The surface this binder covers is mostly helical, with a short stretch of loop, and mixes leucine, isoleucine, methionine and phenylalanine side chains with several glutamates, an arginine and a lysine. It belongs to a DUF29 domain-containing protein from the Terrabacteria group, and the binder is a nanobody (VHH). All structures and binding outcomes here are computational estimates, and none has been measured.

Target sequence: MSQWKDLAMTSHYQTAIAIKNELASNHIESAQSGIEELIEALSRADKRALKSQITRLIMHIIKWKTQPEKRTPSWVYSIESARMEIQDLLADEPSLKSYLETLPDELFAKAKKLAEAEMNVKSDIANITEVELFEMEYKL

Starting nanobody: EVKLVESGGGLVQPGGSLRLSCAASGSPIVLIREGWYRQTPGKQRDLVADITLFGSTKYGDSVKGRFTISRDNTKNTVYLQMNSLKPEDTAVYYCYGRDYKRVEYWGQGTQVTVSS

Residues are numbered sequentially along each chain, without an antibody numbering scheme. Each step makes one or two replacements in the template, the best design so far, and is judged against it. The first template is the starting nanobody, which has no reliably predicted position on the target.

## Step 1: R33F and L53V

With R33F in CDR1 and L53V in CDR2, the nanobody underperforms in silico. One replacement trades a positive charge for an aromatic ring, and the other shortens a hydrophobic side chain. Neither design docks convincingly, so contacts cannot explain the difference. The starting design remains the template.

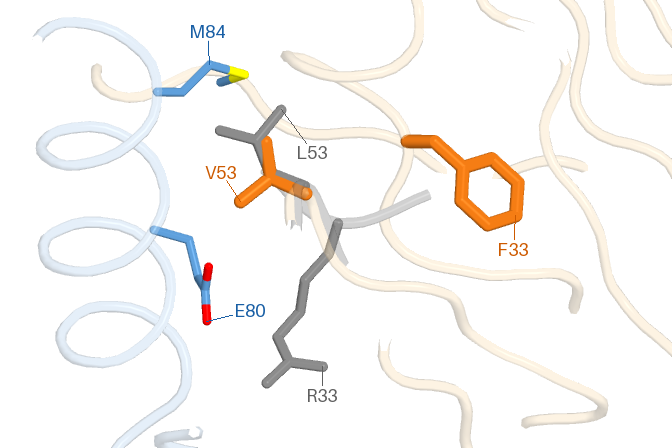
R33F and L53V with target E80 and M84, the old binder laid onto the new pose (old side chains gray, new ones orange, target residues blue). Each close-up shows one of several predicted models, with close polar atoms joined by dashes; a bond that most other predictions lack is treated as absent in the text.

## Step 2: S56A and Y100F

S56A in CDR2 and Y100F in CDR3 bring a large predicted gain, and both enter the template. Each removes a hydroxyl group, and the nanobody now adopts a well-defined pose. Its F100 rests against target R83, I86, Q87 and F134, while its A56 only grazes target E130. A plain phenyl ring may suit this partly hydrophobic patch because it has no hydroxyl to bury, although this step cannot separate the two replacements.

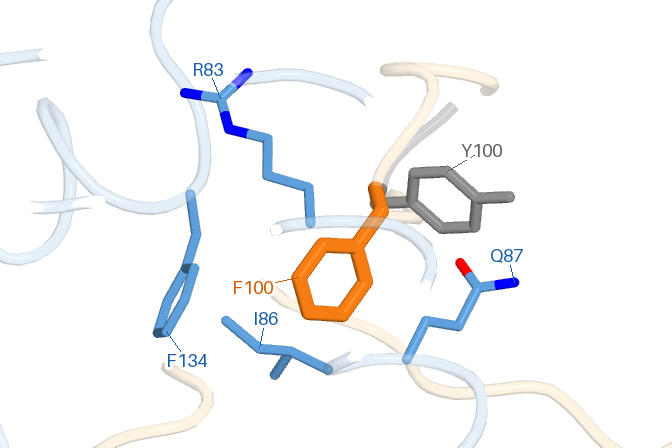
Y100F with target R83, I86, Q87 and F134.

## Step 3: P28W and F100E

Combining P28W in CDR1 with F100E in CDR3 is predicted to be very harmful. Binder P28 only brushes target A91, whereas F100 lies against target R83, I86, Q87 and F134. The variant has no dependable pose. Burying a carboxylate in place of the ring is probably costly, but the bulky tryptophan could also disturb CDR1.

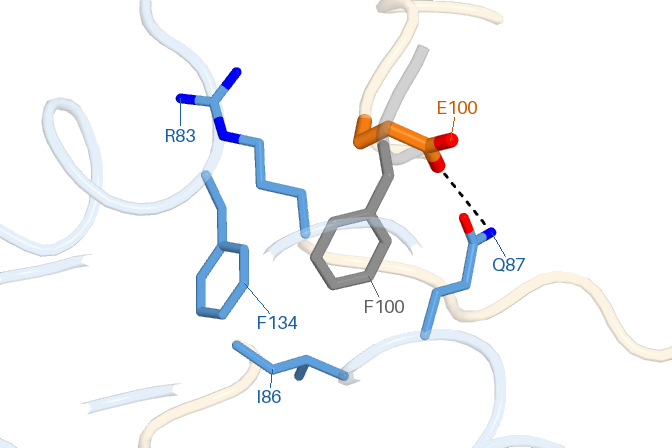
F100E with target R83, I86, Q87 and F134.

## Step 4: V30M and K101E

After V30M in CDR1 and K101E in CDR3, the modelled interface deteriorates sharply. Methionine keeps the valine's contacts with target Q87, L90 and A91 and also reaches K97. Glutamate retains little of the lysine's packing on target M84. Reversing a charge near an acidic surface is a plausible cause, though the longer methionine may share the blame.

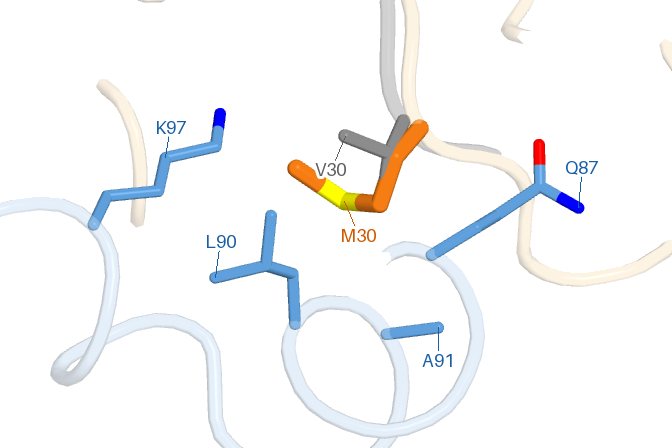
V30M with target Q87, L90, A91 and K97.

## Step 5: T52S and G55R

The variant with T52S and G55R, both in CDR2, outperforms the template in silico and takes its place. Serine keeps the threonine's hydrogen bond to target E130 but gives up its packing there. Where glycine hardly reaches target E101, arginine lies against it and forms a salt bridge, a likely but unproven source of the gain. In the binder's framework, N76 gains a hydrogen bond to target K97, and R71 comes near the same lysine, positive beside positive.

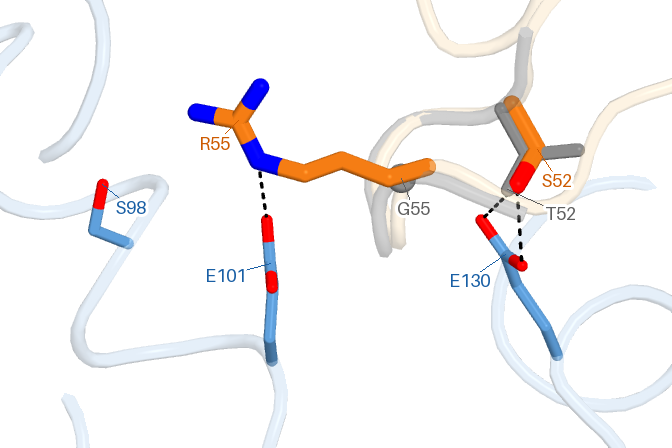
T52S and G55R with target S98, E101 and E130.

## Step 6: R33K and F54D

R33K in CDR1 and F54D in CDR2 produce a large predicted loss. In the template, R33 forms a salt bridge with target E135, and F54 covers target L100, E101, P104, E130, L133 and F134. The variant cannot be placed reliably. Aspartate removes hydrophobic surface and puts a negative charge near target glutamates, which seems the harsher change, but lysine may also be a poor stand-in for arginine.

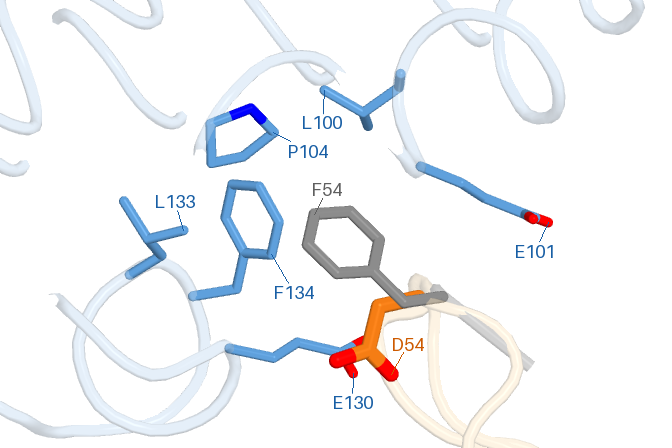
F54D, the variant laid onto the earlier design's pose, with target L100, E101, P104, E130, L133 and F134.

## Step 7: R33L

On its own, R33L in CDR1 is predicted to be strongly harmful. The salt bridge to target E135 disappears, and leucine finds no lasting contact in exchange. Binder R102 also loses its salt bridge to target E80. This single replacement shows that the arginine matters in the model, probably because a shorter, uncharged side chain cannot pair with the glutamate.

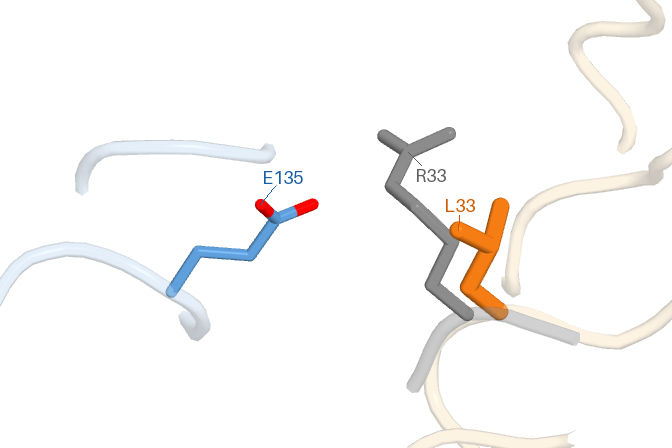
R33L with target E135.

## Step 8: R33G and S52T

The design carrying R33G in CDR1 and S52T in CDR2 underperforms by a wide margin in silico. Threonine keeps the hydrogen bond to target E130 and adds packing, and binder R71 no longer sits close to target K97. Glycine, however, has no side chain to offer target E135. Given step 7, the missing salt bridge is the likelier explanation.

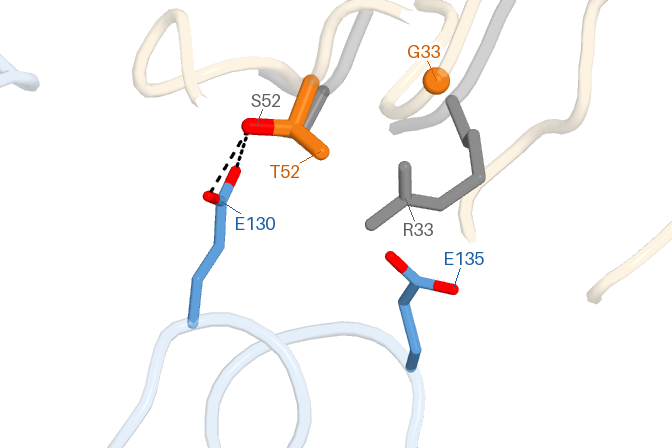
R33G and S52T with target E130 and E135.

## Step 9: V30M and F100E

Pairing V30M in CDR1 with F100E in CDR3 leads to a heavy predicted loss. The template's V30 and F100 cover adjoining ground, both touching target Q87 and L90, and the variant has no settled pose. As in step 3, a charge replacing the ring is the natural suspect, but neither replacement is tested alone.

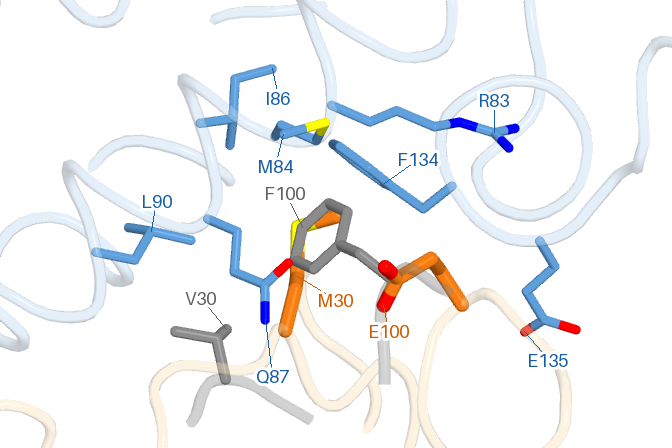
V30M and F100E with target R83, M84, I86, Q87, L90, F134 and E135.

## Step 10: L53Y and F100V

With L53Y in CDR2 and F100V in CDR3, the modelled interface deteriorates greatly. Binder L53 normally fits against target K97, L100 and F134, and binder F100 also touches that phenylalanine. No trustworthy pose remains in the variant. Tyrosine may crowd one site while valine underfills the other, and their shares cannot be separated.

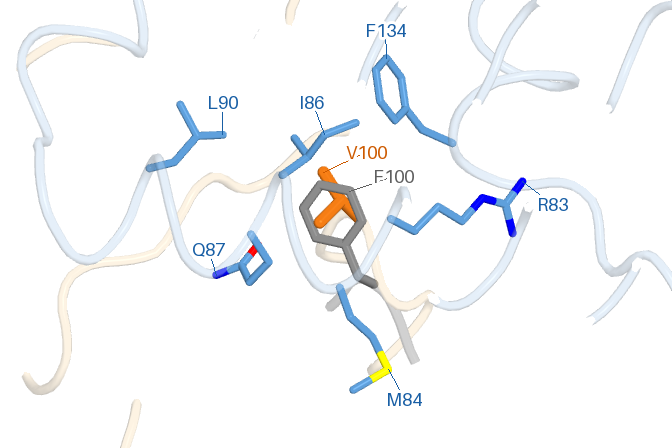
F100V with target R83, M84, I86, Q87, L90 and F134.

## Step 11: F54L

F54L in CDR2 is predicted to be helpful and joins the template. Leucine gives up the ring's contacts with target P104 and L133 but keeps L100, E101, E130 and F134, along with the backbone hydrogen bond to E130. Meanwhile binder L53 reaches target L90, and framework N73 gains a hydrogen bond to target E101. The smaller side chain may let its neighbours settle more closely, even though it touches less of the target itself.

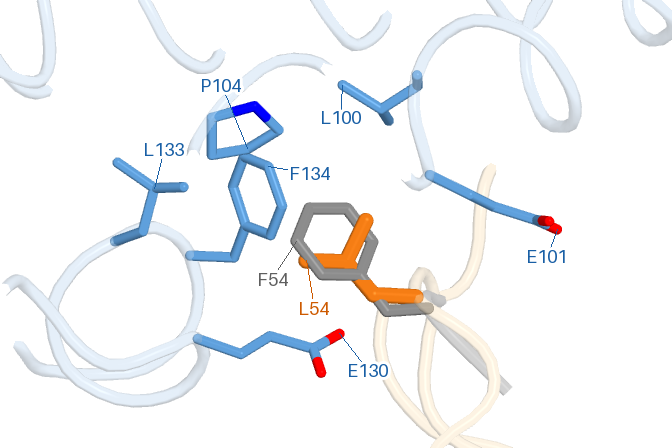
F54L with target L100, E101, P104, E130, L133 and F134.

## Step 12: L54V and F100N

L54V in CDR2 together with F100N in CDR3 gives a large predicted loss. Both original side chains lean on target F134, and without them the pose becomes uncertain. Valine has less reach than leucine, and asparagine is small and polar, so either could strip hydrophobic cover from this region.

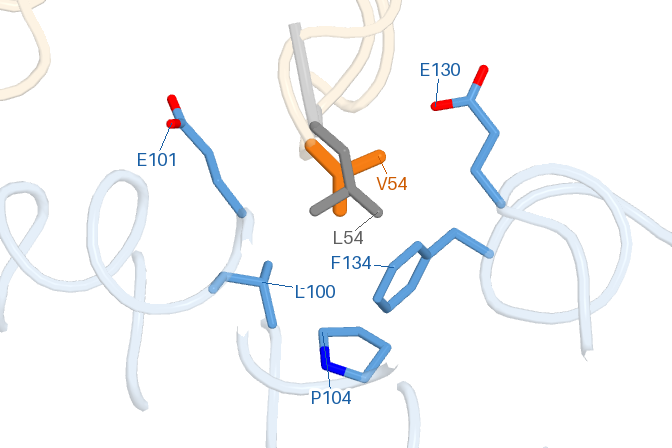
L54V with target L100, E101, P104, E130 and F134.

## Step 13: A56S

A56S restores the starting residue in CDR2 and is predicted to be harmless, though no better, so the template keeps alanine. Either side chain only skims target E130. This indifference suggests that Y100F supplies most of the gain in step 2.

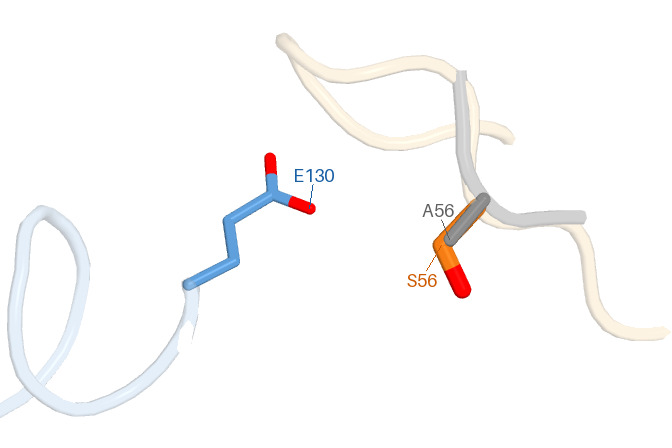
A56S with target E130.

## Step 14: L53F

The L53F variant, altered in CDR2, underperforms in silico. The ring keeps the leucine's contacts with target L90, K97 and L100, and the backbone still bonds to target E130, but contact with target F134 is lost. Binder L54 also leaves target L100, and binder F100 leaves target M84 while gaining a backbone hydrogen bond to target Q87. The extra bulk appears to shift the surrounding packing.

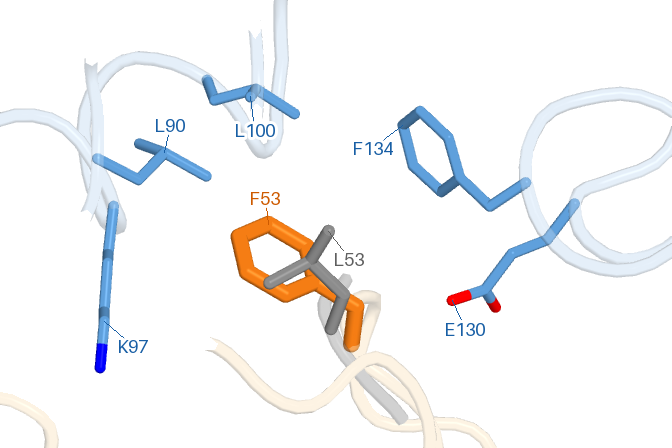
L53F with target L90, K97, L100, E130 and F134.

## Step 15: L54I and R102Q

L54I in CDR2 and R102Q in CDR3 are together predicted to be harmful. Isoleucine stays on target E101 and E130 but loses L100 and F134. Glutamine exchanges the arginine's place beside target R83 and E137 for packing on target E135 and a hydrogen bond to its backbone. Binder L53 and F100 lose target K97 and M84, respectively. Isoleucine's branch near the backbone may fit poorly, though the glutamine could contribute too.

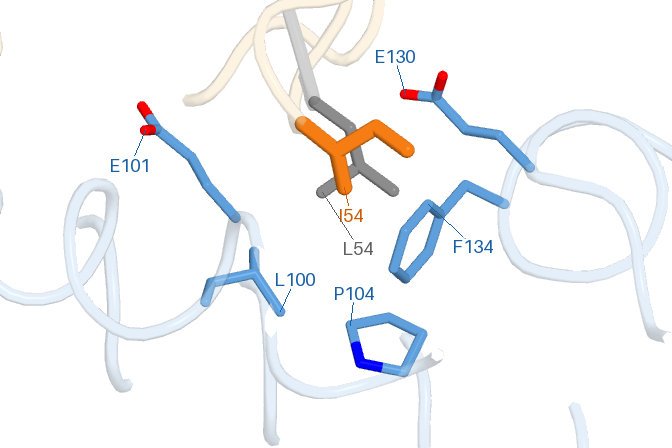
L54I with target L100, E101, P104, E130 and F134.

## Step 16: S52T and R102G

S52T in CDR2 with R102G in CDR3 leaves the prediction essentially unchanged, and neither is adopted. Threonine adds packing to the hydrogen bond with target E130. Glycine gives up contact with target E137 but also removes a positive charge from beside target R83. Binder F100 and K101 both lose their packing on target M84. These effects may be small, or they may cancel.

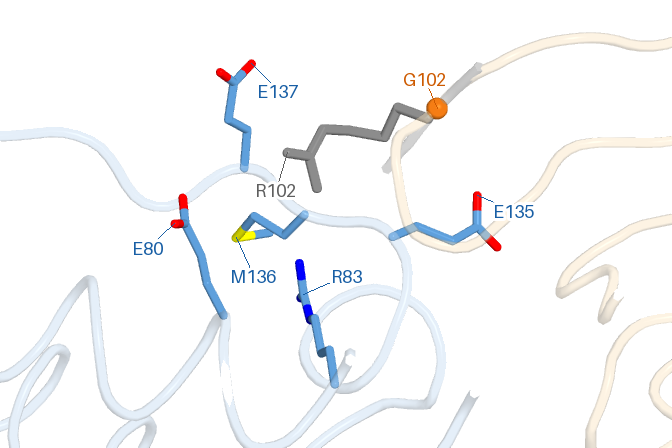
R102G with target E80, R83, E135, M136 and E137.

## Step 17: D99E

With D99E in CDR3, the modelled interface deteriorates. Aspartate has no persistent contact with the target, and the longer glutamate only just reaches target Q87. Binder F100 loses its packing on target M84, and binder R102 moves away from target R83. Similar changes accompany no net loss in step 16, so the contacts do not clearly explain this result.

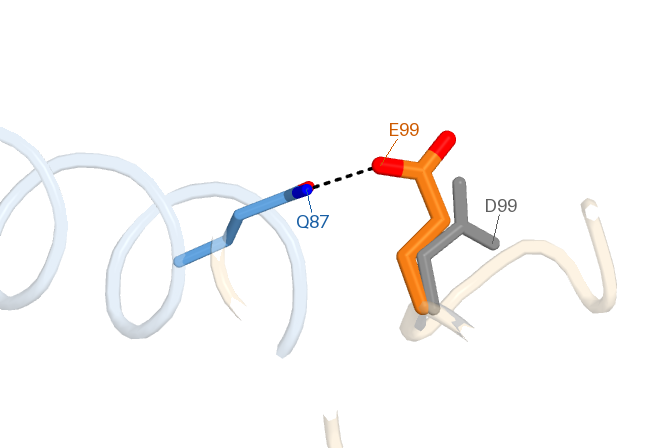
D99E with target Q87.

## Step 18: L53G and R98N

L53G in CDR2 and R98N in CDR3 cause a large predicted loss, and the nanobody no longer docks in a definite way. Glycine removes the side chain that covers target L90, K97, L100 and F134, while asparagine cannot keep the arginine's salt bridge to target E135. Either loss could be enough.

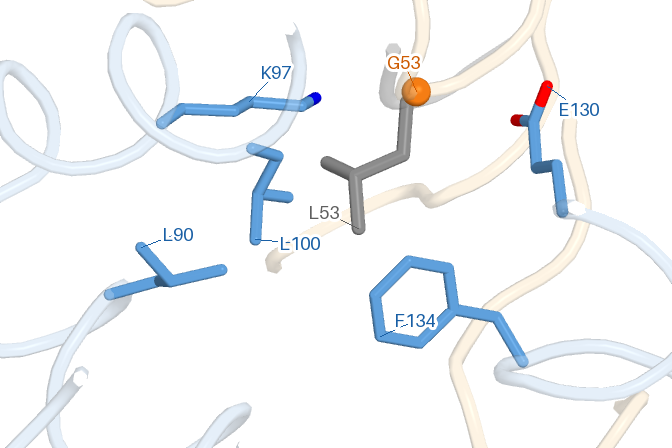
L53G with target L90, K97, L100, E130 and F134.

## What this target wants

The best design is the template made in step 11. It carries T52S, F54L, G55R, S56A and Y100F, and far outperforms the starting nanobody in silico, with a confidently predicted interface.

Final nanobody: EVKLVESGGGLVQPGGSLRLSCAASGSPIVLIREGWYRQTPGKQRDLVADISLLRATKYGDSVKGRFTISRDNTKNTVYLQMNSLKPEDTAVYYCYGRDFKRVEYWGQGTQVTVSS

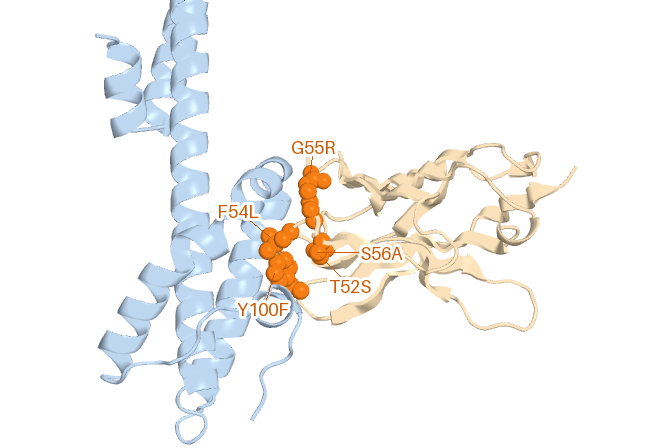
The whole final complex, target in pale blue and binder in pale orange, with side chains that differ from the start as orange spheres.

The predictions favor well-fitted hydrophobic side chains around target F134, supplied by binder I32, L53, L54 and F100. Phenylalanine is the preferred residue at binder position 100, although its alternatives appear only alongside other replacements. At binder positions 53 and 54, single replacements favor leucine over phenylalanine. Binder V30 and K101 extend the packing along the target helix from M84 to A91.

Around this centre, the predictions favor partners for the target's glutamates. Binder R33 and R98 pair with target E135, with the clearest evidence for R33. Binder R55, R71 and N73 engage target E101, while a small hydroxyl side chain at binder position 52 and the backbone of 53 and 54 hydrogen bond to target E130. Binder position 56, and perhaps 102, allows more freedom.

For predicted binding, avoid acidic replacements at binder positions 54, 100 and 101, rings at 53, and the loss of either arginine facing target E135. Designs that put valine or isoleucine in place of the CDR2 leucines, shrink binder F100 or lengthen binder D99 also fare worse in the model.